# Tuning a minibinder against a Nocardia ABM domain protein

The target is an ABM domain-containing protein from Nocardia panacis.

Target sequence: MDYRAVAEAIGEASDRAVIVGAVFTAAPGKAEMIAEALRGARDQVREHEVGNTHYHLARSGDRFIAYERYVSRSAFDEHRRSPAVASLFAFFEREEVLAGPPEIEFYTEL

Starting binder: DRRQRLLTDLIGYLRIFFATGIDDEDRAENRRILAEFKKLLKSKGFSSDFDELKKDPEKADRILRDALEFLRKQPTFEDDPFVEKFYAAVR

The two are predicted to dock like this:
Amino acid sequence: MDYRAVAEAIGEASDRAVIVGAVFTAAPGKAEMIAEALRGARDQVREHEVGNTHYHLARSGDRFIAYERYVSRSAFDEHRRSPAVASLFAFFEREEVLAGPPEIEFYTEL
Amino acid sequence: DRRQRLLTDLIGYLRIFFATGIDDEDRAENRRILAEFKKLLKSKGFSSDFDELKKDPEKADRILRDALEFLRKQPTFEDDPFVEKFYAAVR
């Protein structure tokens, strides 16, 4: 039995991918502003965050979803302290484009 | 107004930061920090409701400095690049 190999496997298992599911609902007449801002945030993440493997956006009328995958907790911690996040939510706060708080949930990858 | 914009940007950042607790431990720490932050605001005579707080621009300068000093002392925000950037802007 190789205890070093087992210890490495346990360590790798403890640093699991972080999946984010987010829902944004536009205030009346604001959907195009949200679409543009979300595409901008996606472009920044794809360009700057090597720990992000997926950033997918979809829309149904005034309702938007984002599916995001980060390779580790550390990668997500870097993301939530990033210019992409800060700029997006400063914009949402200034322009009051959301009908209510976004719904943000975290998942373990199956 | 530069101070009002900084306040609004900080509020936007804090809303999302406190909403992105990955697990129960993160969420509990977020609740603790938010509760202490709200106590600070009340102790200085400000609203602890972010929507009401951002409507009070005449006190933005004092609110920003005190808020950022508080946040910088929290382990969660140690070396946080935005908190440090905002603090440098108001110091």
């Amino acid at each position: 039995m190789d205890y070093r190999a087992v210890a490495e496997a346990i360590g790798e298992a403890s640093d699991r991918a972080v999946i984010v599911g987010a829902v944004f609902t536009a205030a009346p007449g604001k959907a195009e502003m949200i679409a543009e801002a979300l595409r901008g945030a996606r472009d920044q993440v794809r360009e700057h965050e090597v720990g992000n493997t997926h950033y997918h956006l979809a829309r149904s009328g005034d309702r938007f979803i984002a599916y995001e995958r980060y390779v580790s907790r550390s990668a997500f911690d870097e993301h939530r302290r990033s210019p992409a996040v800060a700029s997006l939510f400063a914009f949402f706060e200034r322009e009051e484009v959301l009908a209510g708080p976004p719904e943000i949930e975290f998942y373990t990858e199956l | 107004d530069r101070r009002q914009r900084l306040l609004t940007d900080l509020i936007g950042y804090l809303r999302i930061f406190f909403a992105t607790g990955i697990d129960d431990e993160d969420r509990a720490e977020n609740r603790r920090i938010l509760a202490e932050f709200k106590k600070l605001l009340k102790s200085k005579g400000f609203s602890s409701d972010f929507d009401e707080l951002k409507k009070d621009p005449e006190k933005a300068d004092r609110i920003l400095r005190d808020a950022l000093e508080f946040l910088r002392k929290q382990p969660t925000f140690e070396d946080d690049p935005f908190v440090e950037k905002f603090y440098a802007a108001v110091r």

Every structure and binding effect described here comes from computation, and none has been measured.

## Round 1

Is there room for G12→R in the binder's first helix? Computed binding goes down sharply. The glycine only grazes target F89 and E93, and with arginine the binder has no reliable placement. Glycine may let the helix approach more closely than a long side chain allows. The starting design remains the current lead.

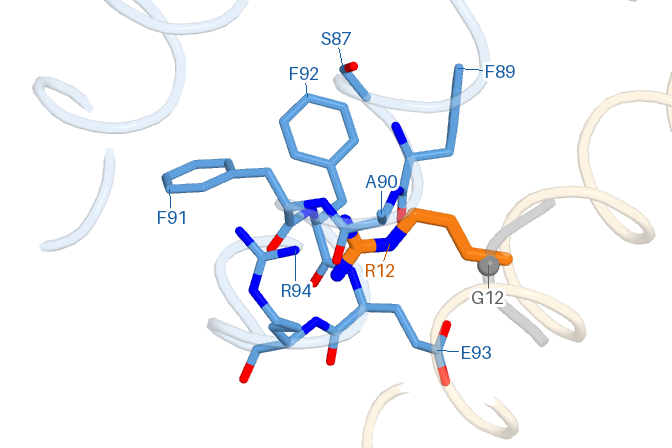
G12→R overlaid on the lead's pose near target F89 and E93, with the old side chain gray, the new one orange and target residues blue. Throughout, dashed lines are the polar contacts of just the one model drawn; the description keeps to bonds found in a majority of the models.

## Round 2

What happens with I16→Y/P81→L? The pair is predicted to destabilize the complex greatly. In helix 1, tyrosine keeps isoleucine's contacts with target V85 and F89 and also reaches R80 and I104. In helix 5, however, leucine loses proline's packing against target R81, as does neighboring binder D80. Either substitution could be responsible.

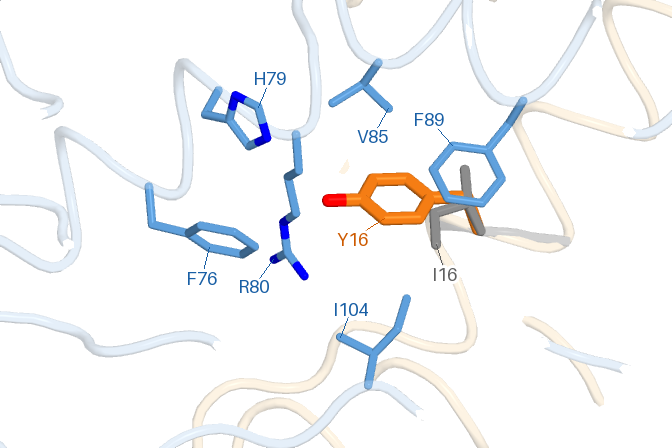
I16→Y among target R80, V85, F89 and I104.

## Round 3

Suppose the tyrosine comes as R5→T/I16→Y instead? Computed binding is essentially unchanged, and the lead stays. Binder position 5 goes from no lasting contact to brushing target R94, while the tyrosine makes the same broader contacts. This points to P81→L as the likely trouble in round 2.

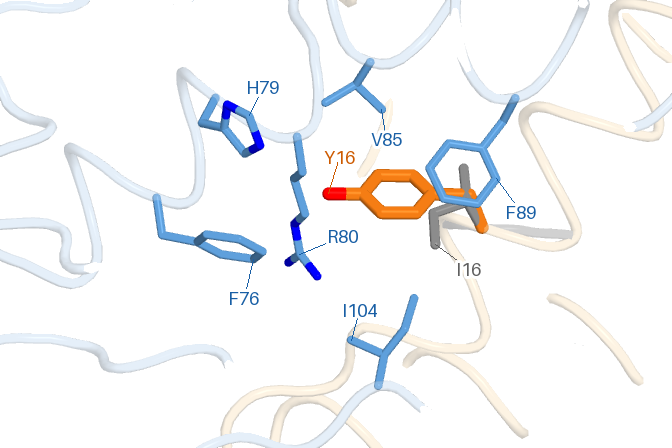
I16→Y with target F76, R80, V85 and F89.

## Round 4

Can two threonines be exchanged, as in T8→H/T20→V? The change is computed to be strongly unfavorable. Binder T8 rests against target E93 and R94, while T20, in the loop after helix 1, lies on target F76, I104 and F106 and hydrogen-bonds through its backbone to R80. The variant has no dependable bound structure, so the two effects cannot be separated.

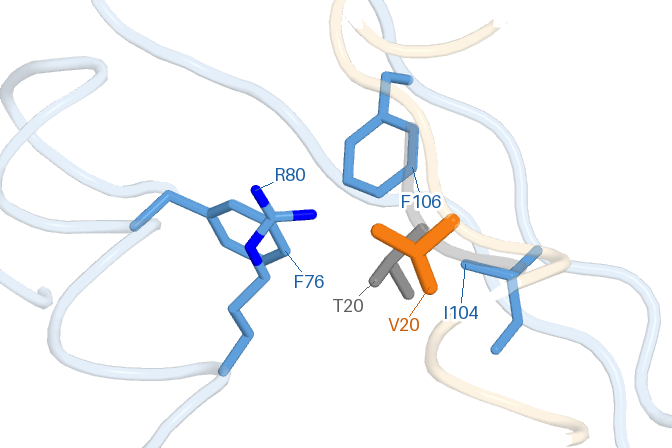
T20→V beside target F76, R80, I104 and F106.

## Round 5

How does F17→L/D23→S/F82→L fare? Computed binding drops steeply. In the lead, F17 meets target R80 and R81, D23 forms a salt bridge with target R73, and F82 covers target R81, S82, P83 and A86. Altering both packing sites while removing a charge may be too much, though the variant's position is too uncertain to tell.

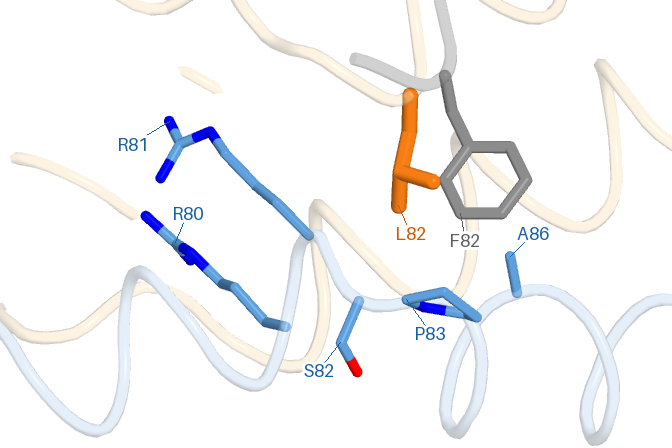
F82→L overlaid on the lead's pose near target R81, S82, P83 and A86.

## Round 6

What would you expect from G12→Y/R15→G/F82→S? It is predicted to destabilize the complex severely, leaving no clear binding mode. Tyrosine adds bulk beside target F89, glycine removes binder R15's salt bridge to target E93 and may loosen the helix, and serine offers target A86 less surface than phenylalanine. Any of these could contribute.

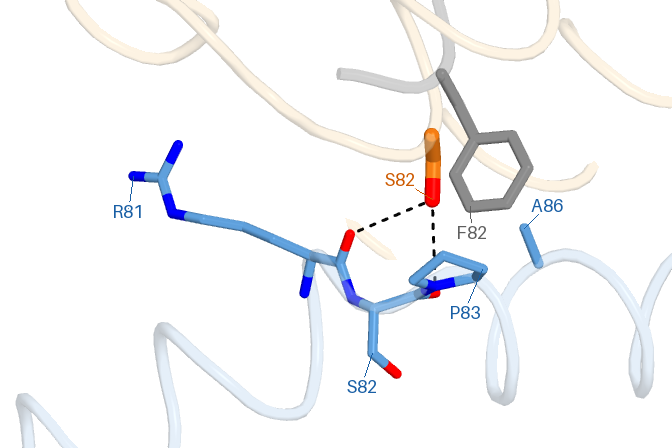
F82→S beside target R81, S82, P83 and A86.

## Round 7

Where does R15→N/I16→V/D26→Q take the design? Computed binding goes far down. Valine still touches target V85 and F89, but asparagine gives up the salt bridge to target E93, and glutamine, in helix 2, gives up the one to target R73. Losing these charge pairs is a plausible cause, although the smaller valine may share the blame.

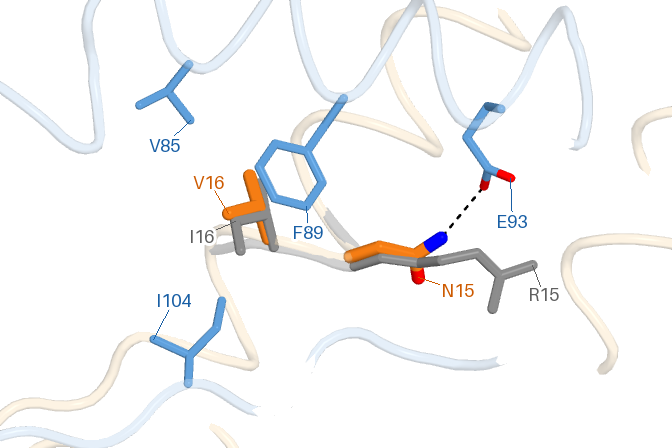
I16→V and R15→N with target V85, F89, E93 and I104.

## Round 8

Does helix 1 accept an acid, Y13→E? This substitution is computed to be highly unfavorable, and the binder cannot be placed with confidence. The tyrosine lies against target A86, whose small nonpolar side chain probably offers a carboxylate nothing in return for shedding water.

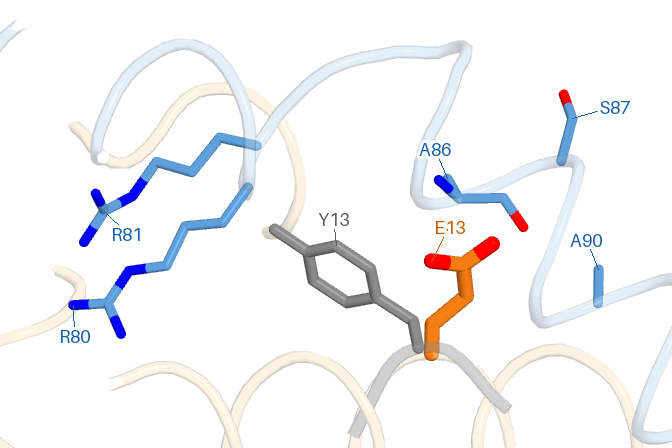
Y13→E overlaid on the lead's pose near target A86, S87 and A90.

## Round 9

What about R5→H/F17→Y? Computed binding falls a long way, with no trustworthy bound arrangement. Binder R5 has no lasting target contact, whereas F17 sits against target R80 and R81. Suspicion therefore falls on the added hydroxyl at position 17, but the pair does not isolate it.

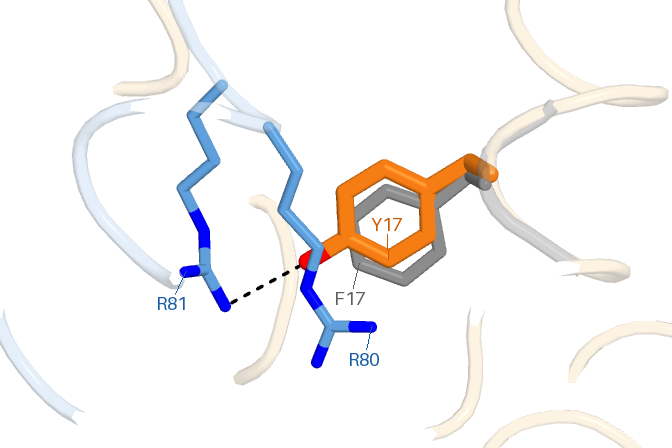
F17→Y beside target R80 and R81.

## Round 10

How do two leucines, I22→L/K54→L, perform? They are predicted to destabilize the complex greatly. Binder I22 nestles against target R73, F76 and F106, and K54, in helix 3, forms salt bridges with target E93 and E96. Leucine changes the branching at one site and removes the charge at the other. Without a reliable structure, either explanation stays open.

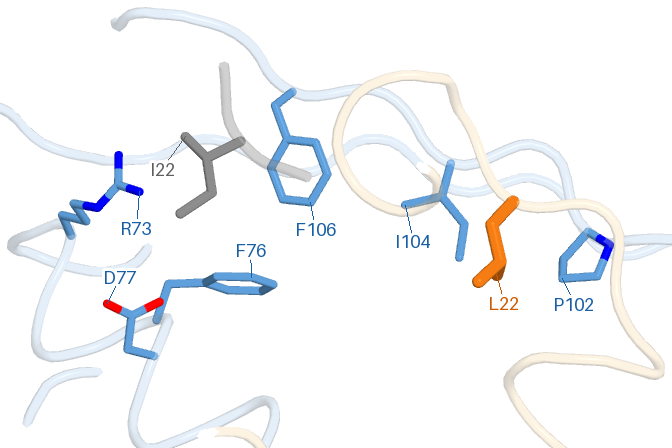
I22→L overlaid on the lead's pose near target R73, F76 and F106.

## Round 11

What follows from T8→K/G21→H? The result is computed to be very unfavorable, with no settled placement. Lysine might pair with target E93, but threonine's other neighbor, target R94, could repel it. Meanwhile, histidine replaces a loop glycine that skims target R80 and F106, perhaps crowding the turn.

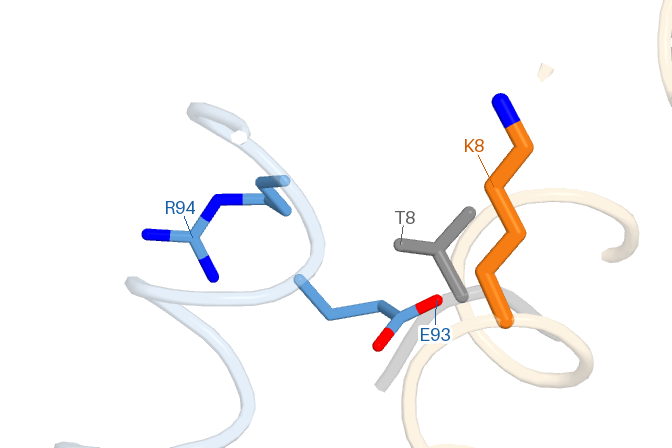
T8→K overlaid on the lead's pose beside target E93 and R94.

## Round 12

Can one ring stand in for another, as in Y13→W/F17→H? Computed binding declines sharply. Tryptophan enlarges the side chain facing target A86, and histidine puts a smaller, polar ring where phenylalanine meets target R80 and R81. No convincing complex emerges, so contacts cannot show which matters.

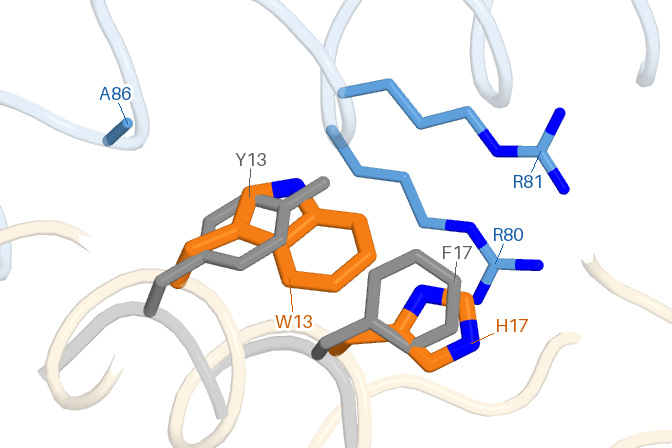
Y13→W and F17→H with target R80, R81 and A86.

## Round 13

How does a more hydrophobic loop, T20→V/I22→F, behave? It is predicted to destabilize the complex strongly, and its position becomes uncertain. Both original residues touch target F76 and F106, and phenylalanine may overfill that shared patch. As in round 4, the valine's own effect is hidden by its companion.

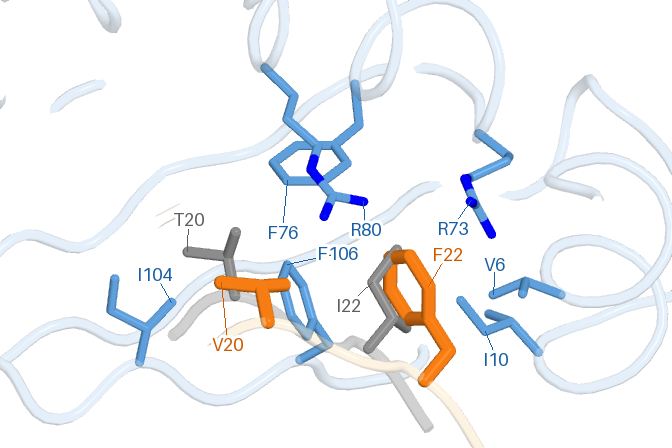
I22→F and T20→V with target R73, F76, I104 and F106.

## Round 14

What if an amide replaces a ring, F17→Q? Computed binding goes up, and this becomes the current lead. Where phenylalanine simply leans on target R80 and R81, glutamine hydrogen-bonds to both the backbone and side chain of R80. That arginine also trades a backbone hydrogen bond from binder T20 for one from binder T76. A flexible donor and acceptor seems to suit this polar site.

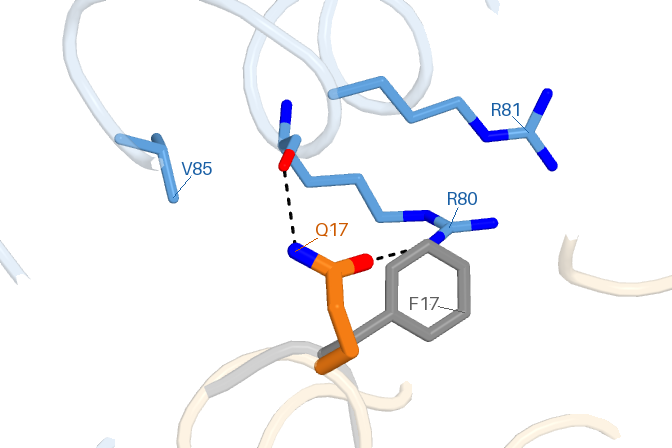
F17→Q beside target R80, R81 and V85.

## Round 15

With glutamine in place, what does T8→V/I16→Y do? The pair is predicted to stabilize the complex, and both substitutions carry forward. Valine keeps threonine's packing against target E93 and R94, while tyrosine again extends from target V85 and F89 to R80 and I104. Binder Q17 and T20 gain hydrogen bonds to target R80, though binder T76 loses its own.

Because the pair containing tyrosine is neutral in round 3, the gain may reflect valine, the neighboring glutamine, or the combination.

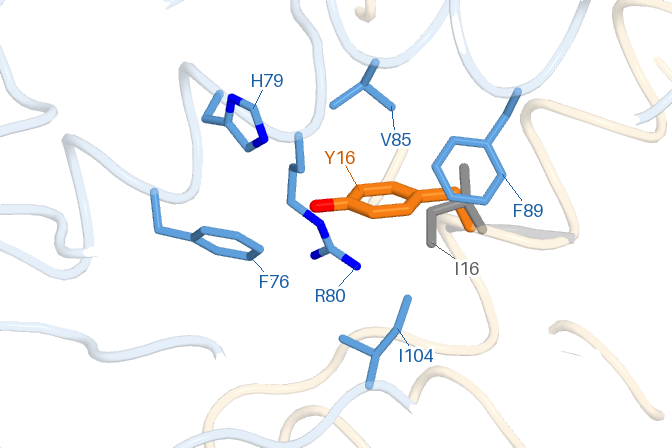
I16→Y among target H79, R80, V85, F89 and I104.

## Round 16

Does K85→A in helix 5 matter? Computed binding holds about level, and the substitution is not kept. Neither lysine nor alanine touches the target consistently. Nearby binder F82 picks up packing against target R81 and S82, without evident benefit.

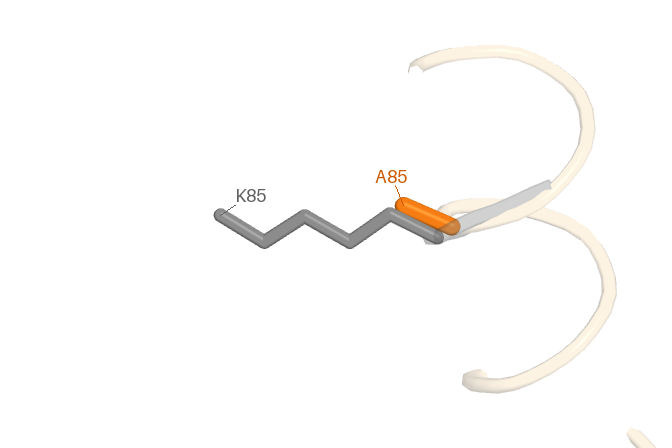
K85→A, with no target residue near enough to draw.

## Round 17

How about T20→V/F82→I/R91→Q? The trio is computed to be favorable and becomes the current lead. Valine retains contact with target F76, I104 and F106 but gives up threonine's hydrogen bonds to R80. Isoleucine touches target S82 as well as A86, binder D80 regains target R81, and binder position 91 still makes no lasting contact.

Better nonpolar packing may outweigh the lost hydrogen bonds, but no single substitution can claim the credit. Valine at 20 is at least tolerated here, suggesting that rounds 4 and 13 reflect its companions or the earlier background.

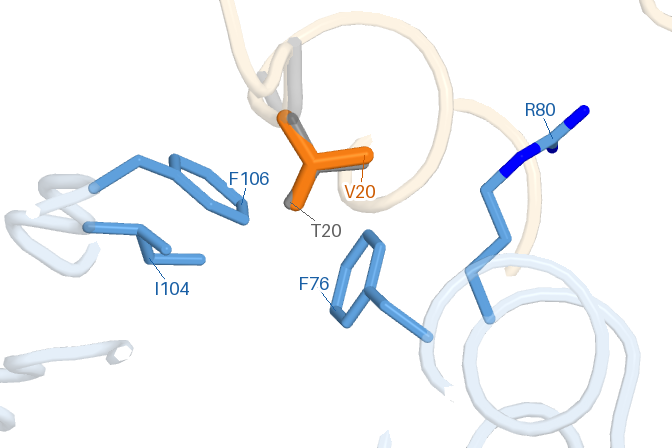
T20→V against target F76, I104 and F106, with R80 alongside.

## Round 18

What comes of Q17→H/K54→E? Computed binding plunges, no credible placement remains, and the lead stands. Histidine may be unable to reproduce glutamine's hydrogen bonds to target R80. Glutamate would replace lysine's salt bridges to target E93 and E96 with likely repulsion, especially with binder D51 already nearby.

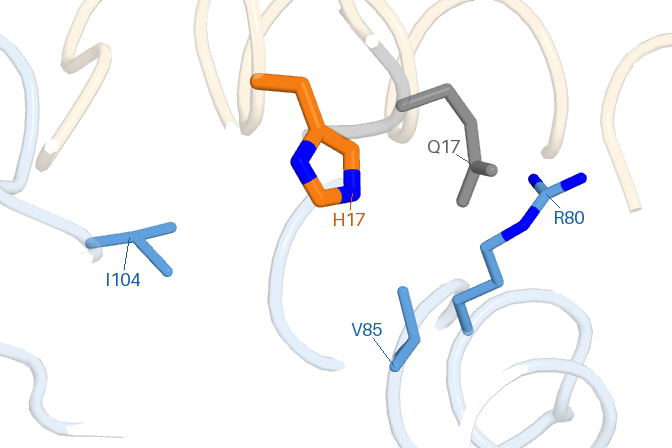
Q17→H overlaid on the lead's pose near target R80, V85 and I104.

## The resulting design

The best design is that of round 17, carrying T8→V/I16→Y/F17→Q/T20→V/F82→I/R91→Q. Its computed binding is far above the start's, and its interface is predicted with confidence.

Final binder: DRRQRLLVDLIGYLRYQFAVGIDDEDRAENRRILAEFKKLLKSKGFSSDFDELKKDPEKADRILRDALEFLRKQPTFEDDPIVEKFYAAVQ

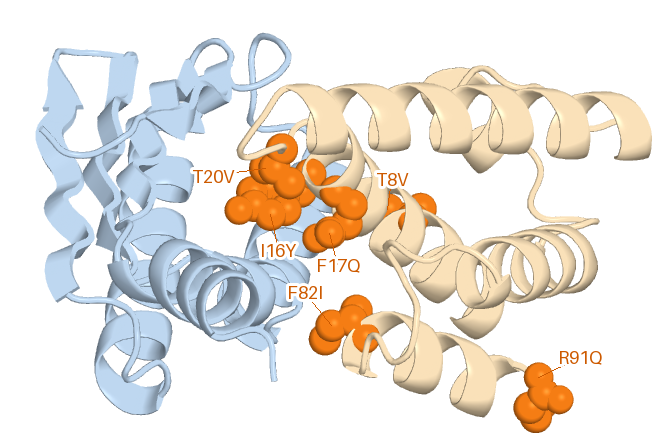
The final complex, with the target pale blue, the binder pale orange and the substituted side chains as orange spheres.

What does this target want? The predictions favor nonpolar side chains at binder positions 20 and 22 against target F76 and F106, with binder Y16 spanning target R80, V85, F89 and I104. Glutamine at binder position 17, hydrogen-bonding to target R80, is the only gain traced to a single substitution. Binder Y13 and I82 cover target A86, binder P81 meets target R81, and binder V8 rests on target E93 and R94.

Around that center, the favored design keeps complementary charges: binder R15 and K54 for target E93, K54 also for target E96, binder D9 for target R94, and binder D23 and D26 for target R73. The predictions most clearly disfavor arginine in place of binder G12 and glutamate in place of Y13. On the weaker evidence of combined substitutions, they also argue against removing those salt bridges, replacing binder G21, I22 or P81, and putting leucine, tyrosine or histidine at position 17.